Engineer: The target is an RNA 2',3'-cyclic phosphodiesterase from Angelakisella massiliensis, possibly just one domain of it, and the design is a 74-residue minibinder.

Target: MSRLFAAILPDDPFRDALETLAGGAVTLAGGGKVTPRENFHLTLAFLGETSRQEAALEGLMAVEIPAFSLELGQGGFFPGHRGNTLWQGVKPCPSLAALQRQLWSELTRRGFSLEDRPFLPHFTLARGSGGKYFSSPPPSALPSLKVSSVWLMESIFTGSGVRYRPMGQRQLNHNLHQQ

Starting binder: EEDEEIEIYGYSPEEVKQFKKAKKKYKKYYKENGKKSVNDFLSEVDVDVPEEYIEDLYYYLYAVMKKLIKEEEQ

The two are predicted to dock like this:
């Protein structure tokens, strides 16, 4: 049994931007534990605890969305009594929405029970943040992320936190007209 | 408690127990405070769920809220 999810992983310039944003976010919000650099990701689908890694990867391989670019959008939070979860959103991106819908369809066709919930694409910046609100406009000088793969990831819980292990990837093709 | 209406998939048995306990607290909160948002509930009530699952719990309780609203309209 492995705890699986599908995600987009940032490159190093994008991780640098997310680290800077996380530091700023916890300062503005009055505290919190920043997400480790290696843990930044954008979740596309949560598959949960399963032994069906091959079926999950087959679902990813069936995706036909060409590579595309993302830009960071407005920051926000999820409230919690023990502390808020701070996140950074992305600007509206039709290719990302299409990717998520296609992936959801391919995984459900393969028998995965996925929640039919609103897709709010984001990167978690910090957890356990203080009781102050957090909301931010996107900074104007951030890099874009070129999304060229969708990753199948395993969550590994340790005594010191969570670690994410790649289990496989679907490399997105360039647009067929662009090669 | 009627938890068959809204399925909880992909979580461990312990996590499902935590989510169902939070659902029971939310239903009580909803009855006592009317149609208050799930965000208000999560800000005001300790649900004893690890921080990494609060987003997942939000969506679970949001589905519960929608069902409760629908039942009241009958």
């Amino acid at each position: 049994m492995s705890r699986l999810f599908a995600a987009i992983l940032p490159d190093d310039p994008f991780r640098d931007a997310l680290e800077t944003l996380a530091g700023g976010a916890v300062t503005l919000a009055g505290g919190g534990k920043v997400t480790p650099r290696e843990n930044f990701h954008l979740t596309l689908a949560f598959l949960g605890e399963t032994s069906r890694q091959e079926a999950a990867l087959e679902g990813l391989m069936a995706v036909e969305i060409p590579a595309f670019s993302l830009e960071l959008g407005q920051g926000g939070f999820f409230p919690g009594h023990r502390g808020n979860t701070l996140w950074q959103g992305v600007k509206p991106c039709p290719s990302l929405a299409a990717l998520q819908r296609q992936l959801w369809s391919e995984l459900t066709r393969r028998g995965f029970s996925l929640e039919d919930r609103p897709f709010l694409p984001h990167f978690t910046l910090a957890r356990g943040s203080g009781g102050k609100y957090f909301s931010s406009p996107p900074p104007s000088a951030l890099p874009s992320l070129k999304v060229s793969s969708v990753w199948l990831m395993e969550s590994i819980f340790t005594g010191s936190g969570v670690r994410y292990r790649p289990m496989g990837q679907r490399q997105l093709n360039h647009n067929l007209h662009q090669q | 408690e009627e938890d068959e209406e809204i399925e909880i998939y992909g979580y461990s048995p312990e996590e499902v127990k935590q989510f169902k306990k939070a659902k029971k607290k939310y239903k009580k909160y909803y009855k006592e405070n009317g149609k208050k948002s799930v965000n208000d509930f999560l800000s005001e009530v300790d649900v004893d769920v690890p921080e990494e699952y609060i987003e997942d719990l939000y969506y679970y309780l949001y589905a519960v809220m929608k069902k409760l609203i629908k039942e009241e309209e009958q």

What is the site like?

Analyst: It spans target strands and loops, including F46 to E49, F77 to T85 and much of S113 to H122, with aromatic, polar and charged side chains. All structures and outcomes here are computed, with no lab measurement behind them.

Engineer: How does G10L, in a binder loop, fare?

Analyst: It ranks lower than the start. Neither design settles convincingly on the target, so contacts cannot say why.

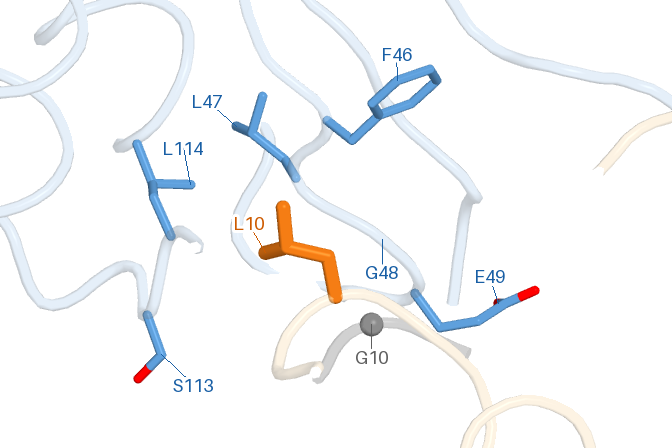
G10L near target F46 to E49, with the old side chain gray, the new one orange and target residues blue. Dashes in these pictures mark polar contacts in a single prediction; a bond that most other predictions lack is treated as absent in the text.

Engineer: And G10L/K35G/Y59F, changing two loop positions and one in helix 3?

Analyst: This candidate also ranks lower. Its placement remains uncertain, and the mutations' effects cannot be separated.

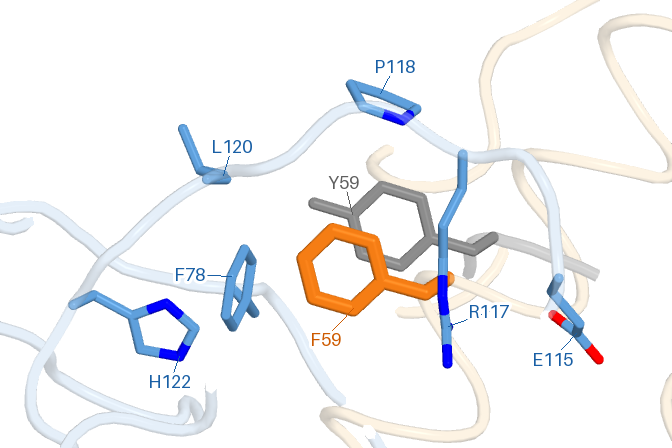
Y59F with target F78, R117, P118 and L120.

Engineer: What about E55D in helix 3?

Analyst: It is predicted to weaken binding. The acid is one carbon shorter, but there is still no reliable binding geometry to interpret.

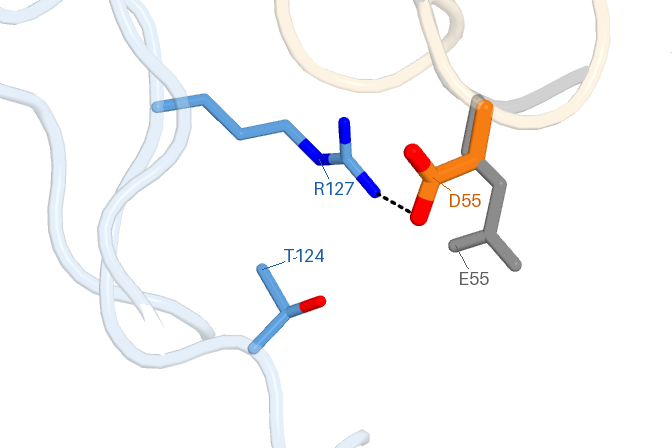
E55D near target T124 and R127, with the old binder laid onto the new pose.

Engineer: What does I54N do in the same helix?

Analyst: It ranks far higher and becomes the best design so far. The binder now has a defined position, with N54 resting against target F78 and hydrogen bonding to T85 and the G83 backbone. Isoleucine's side chain cannot form those bonds, so the amide probably helps fix the orientation.

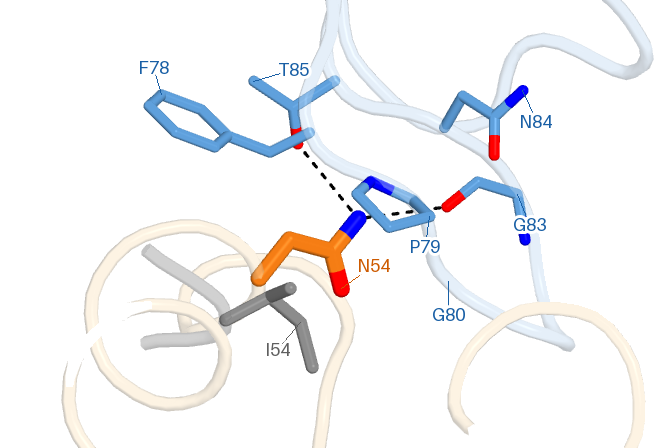
I54N with target F78, G83 and T85.

Engineer: On that background, what about the loop mutation E7N?

Analyst: The ranking is essentially unchanged, so E7 stays. It has no consistent partner, and asparagine only grazes target E115, suggesting a peripheral position.

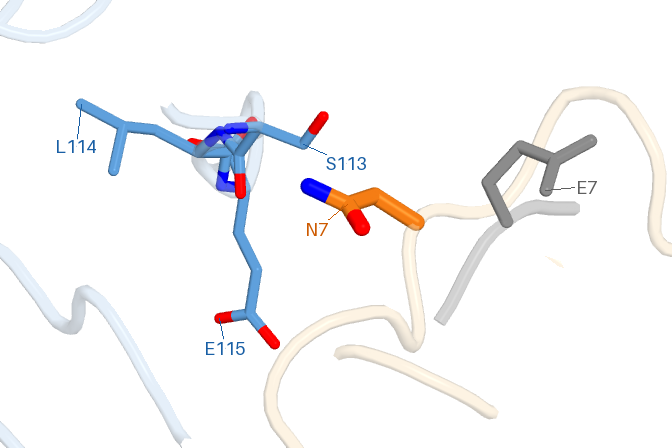
E7N near target S113, L114 and E115.

Engineer: And G10K?

Analyst: It is predicted to weaken binding greatly. Lysine keeps glycine's backbone hydrogen bond with target E49 and adds contact with F46 and E115, so the contacts don't explain the drop. The loop may need a backbone shape that glycine adopts more easily.

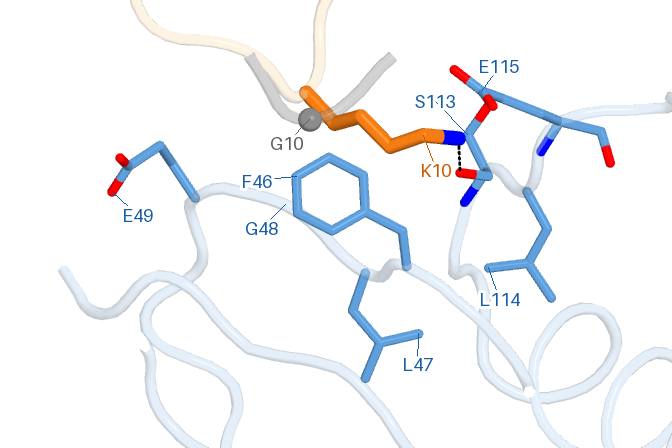
G10K with target F46, E49 and E115.

Engineer: What happens next door with Y11M?

Analyst: That ranks lower. Tyrosine lies against target F46, whereas methionine gives up that contact and merely brushes R3. A flexible chain seems a poor substitute for one ring meeting another.

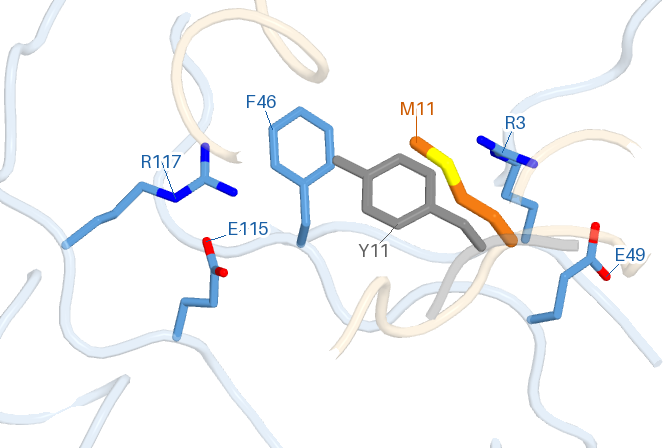
Y11M with target R3 and F46.

Engineer: How about D56T in helix 3?

Analyst: It is predicted to strengthen binding and joins I54N in the best design so far. Aspartate forms a salt bridge with target R117, while threonine only skims E115. The contacts don't account for the gain, though that bridge appears dispensable.

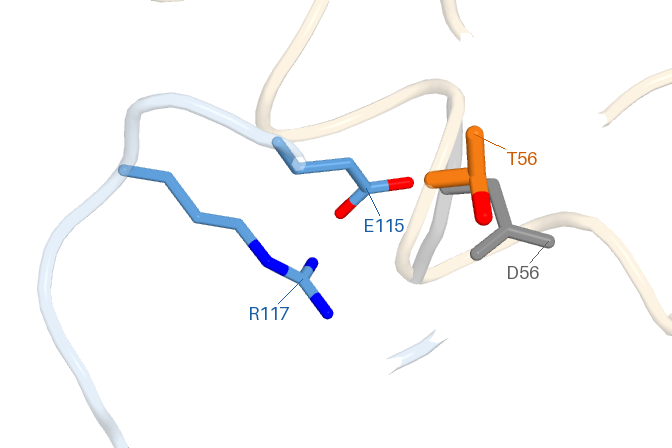
D56T with target E115 and R117.

Engineer: And S43E in helix 2?

Analyst: It ranks about level and is not kept. The backbone hydrogen bond to target H81 persists, and glutamate adds a salt bridge with K132. Water may compete for that charge pair, leaving little net benefit.

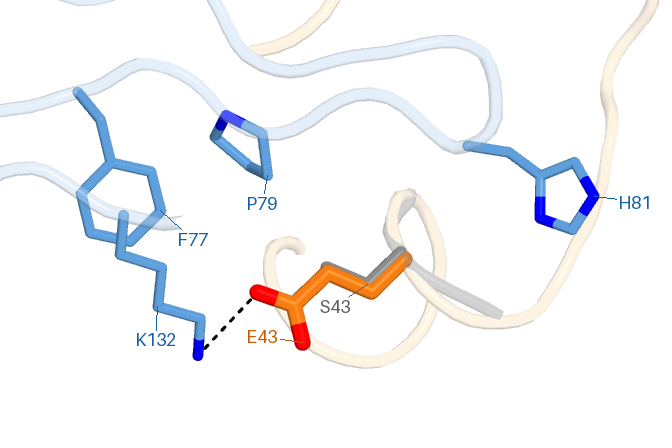
S43E with target H81 and K132.

Engineer: What does E15L do in helix 1?

Analyst: It ranks far lower. Glutamate's salt bridge with target R3 disappears, and leucine finds no lasting partner. Binder Y53 picks up contacts with R3, and Y11 a hydrogen bond to target E115, but these apparently cannot replace the charge pair.

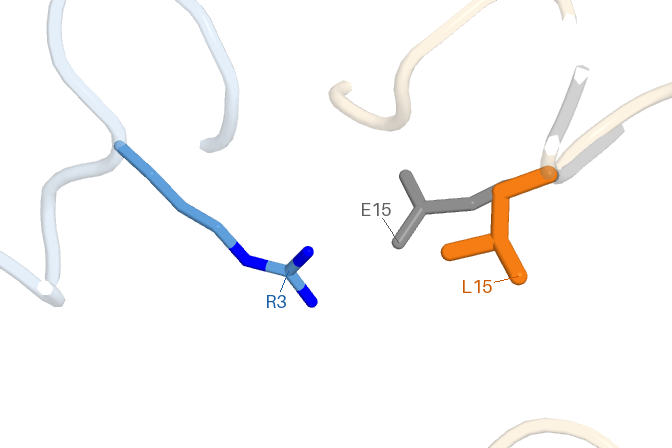
E15L with target R3.

Engineer: What about E55L?

Analyst: Predicted binding weakens sharply. E55 lies against target F78, forms a salt bridge with R117 and hydrogen bonds to H122. Leucine can make neither polar interaction, which is probably why the binder loses its defined position.

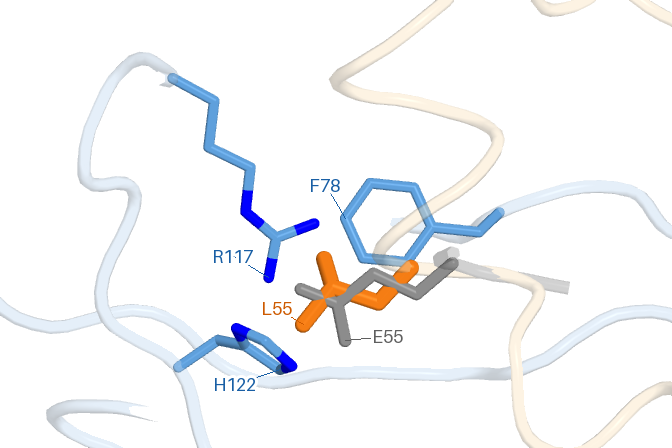
E55L with target F78, R117 and H122.

Engineer: And the combination G10E/D46E/E55L?

Analyst: It ranks far lower, again without a dependable placement. The original residues supply the bond to target E49, binder D46's contact with H81 and salt bridge with R82, and the E55 network. E55L is damaging enough alone, so this says little about the other two.

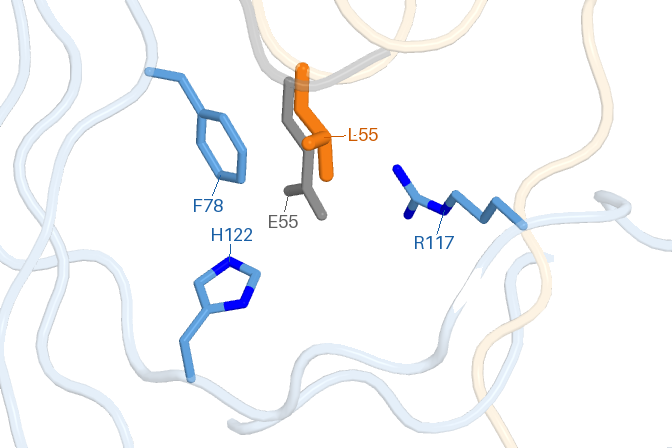
E55L with target F78, R117 and H122, the variant laid onto the earlier design's pose.

Engineer: How does the loop mutation E52Q fare?

Analyst: The ranking hardly moves, and E52 stays. Glutamate only brushes target R127 and F157, and glutamine only R127, so the charge seems to matter little.

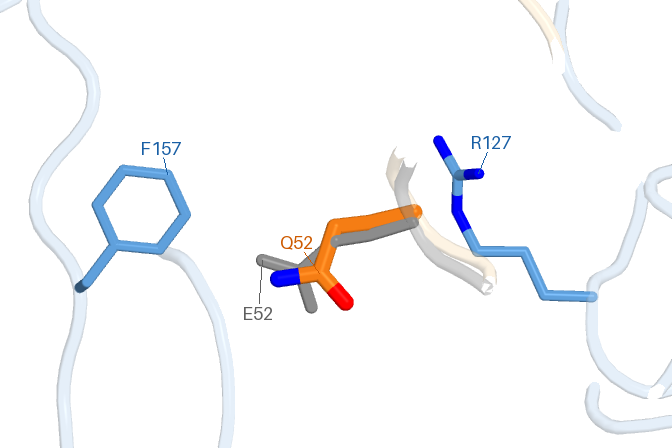
E52Q with target R127 and F157.

Engineer: And L42F in helix 2?

Analyst: It is predicted to weaken binding substantially. Leucine sits against target P79 and makes a backbone hydrogen bond with H81. Phenylalanine touches P79 and G80 but loses that bond, while binder D46 trades its R82 salt bridge for a hydrogen bond to H81. The larger ring probably disturbs the fit along this target loop.

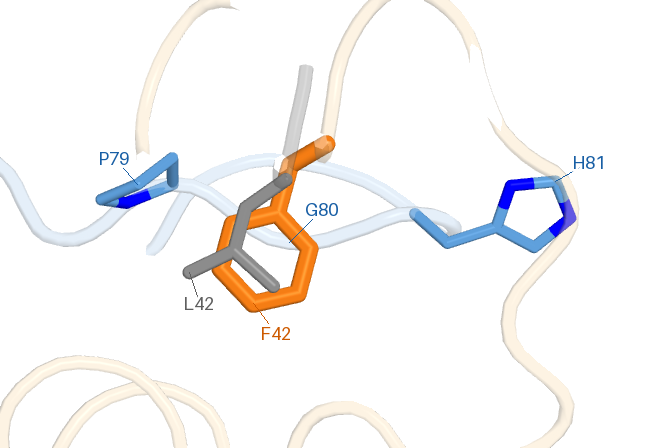
L42F with target P79, G80 and H81.

Engineer: What about G10N/N54I/E73K?

Analyst: This candidate ranks far lower. Restoring isoleucine at 54 removes the hydrogen bonds to target G83 and T85. N10 exchanges the E49 bond for bonds to the target's F46 and S113 backbones, and binder D48 loses its R82 salt bridge. Position 73, in helix 3, stays off the interface. The reversion is a likely contributor, but it is not isolated here.

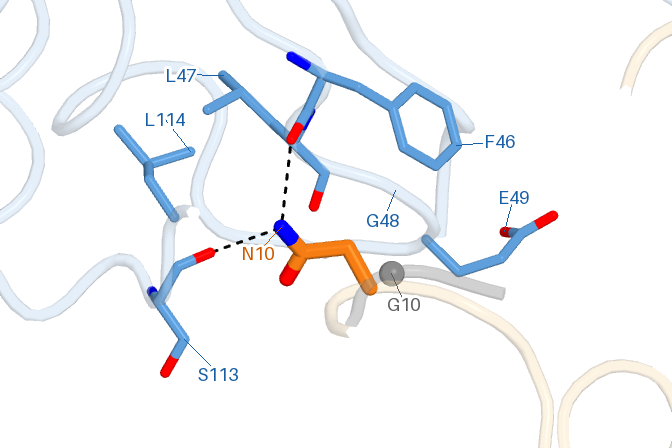
G10N with target F46, L47, E49 and S113.

Engineer: And Y11N/E44A/E51W?

Analyst: It also falls far lower, and the binder's placement becomes uncertain. Beforehand, Y11 meets target F46, E44 in helix 2 grazes H81, and loop residue E51 lightly touches the region around R82 and R127. Losing the tyrosine ring or adding bulky tryptophan could each contribute.

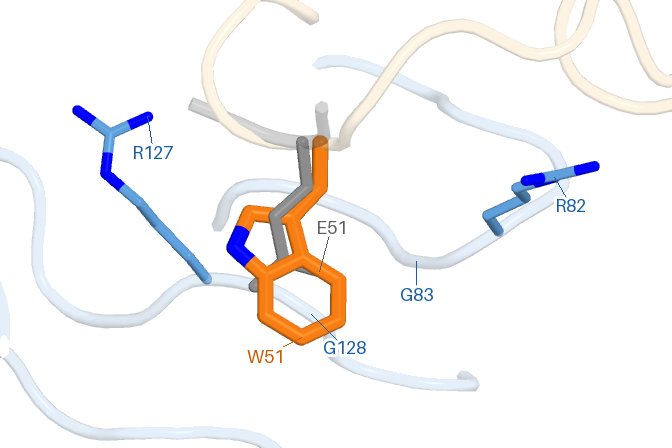
E51W with target R82, G83, R127 and G128.

Engineer: What does N54D do?

Analyst: It is predicted to weaken binding greatly. Aspartate keeps the hydrogen bond to target T85 but loses the one to the G83 backbone, and small contact shifts follow elsewhere. Asparagine can donate a hydrogen bond, unlike charged aspartate or isoleucine, which may explain why it beats both.

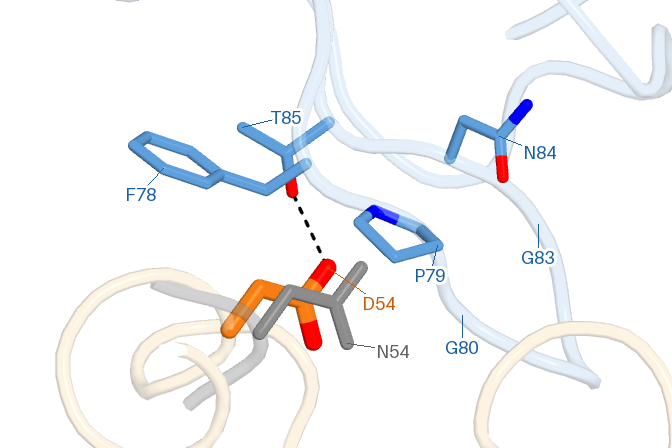
N54D with target G83, N84 and T85.

Engineer: How about N39V/S43L/Y59F, across helices 2 and 3?

Analyst: It ranks higher and becomes the best design so far. V39 touches target F77 as well as P79, which asparagine already reaches. L43 adds contact with P79 and keeps the backbone bond to H81. F59 retains tyrosine's contacts with F78 and R117 and gains P118 and L120. Better nonpolar coverage is a plausible cause, though no single mutation can take the credit.

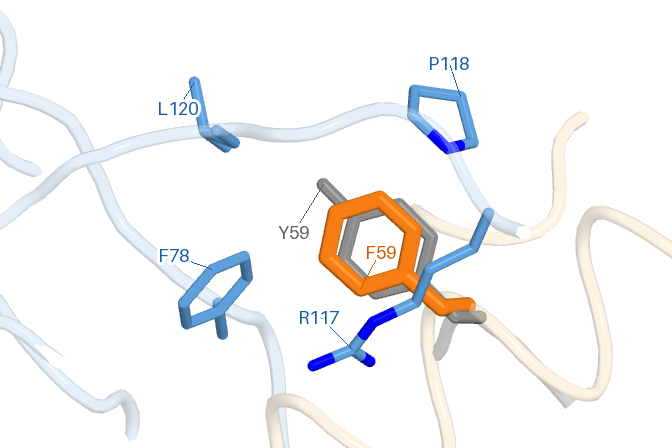
Y59F with target F78, R117, P118 and L120.

Engineer: Which design is best overall?

Analyst: The one carrying N39V/S43L/I54N/D56T/Y59F, which ranks far higher than the start and has a confidently predicted interface.

Final binder: EEDEEIEIYGYSPEEVKQFKKAKKKYKKYYKENGKKSVVDFLLEVDVDVPEEYNETLYFYLYAVMKKLIKEEEQ

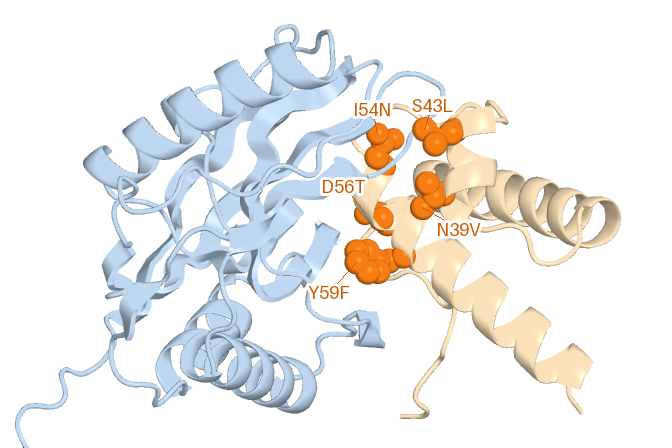
The final complex, target pale blue and binder pale orange, with side chains that differ from the start as orange spheres.

Engineer: So what does this target want from a binder?

Analyst: The predictions favor precise polar partners beside a nonpolar patch. The polar anchors are an amide at binder 54 for target G83 and T85, glutamate at 55 for R117 and H122, and glutamate at 15 for R3. Binder D46 and D48 also pair with target R82, though neither is tested alone.

Binder V39, L42, L43, Y58 and F59 cover the patch around target F77, F78 and P79, with backbone bonds from 42 and 43 to H81. Glycine is favored at binder 10, beside target E49, and an aromatic ring at 11, against F46. Threonine is preferred over aspartate at 56.

The predictions argue against a side chain at 10, methionine at 11, extra bulk at 42, leucine at 15 or 55, and isoleucine or aspartate at 54. Changes at the fringe, such as binder 7 and 52, make little difference, and an added salt bridge does not by itself improve predicted binding.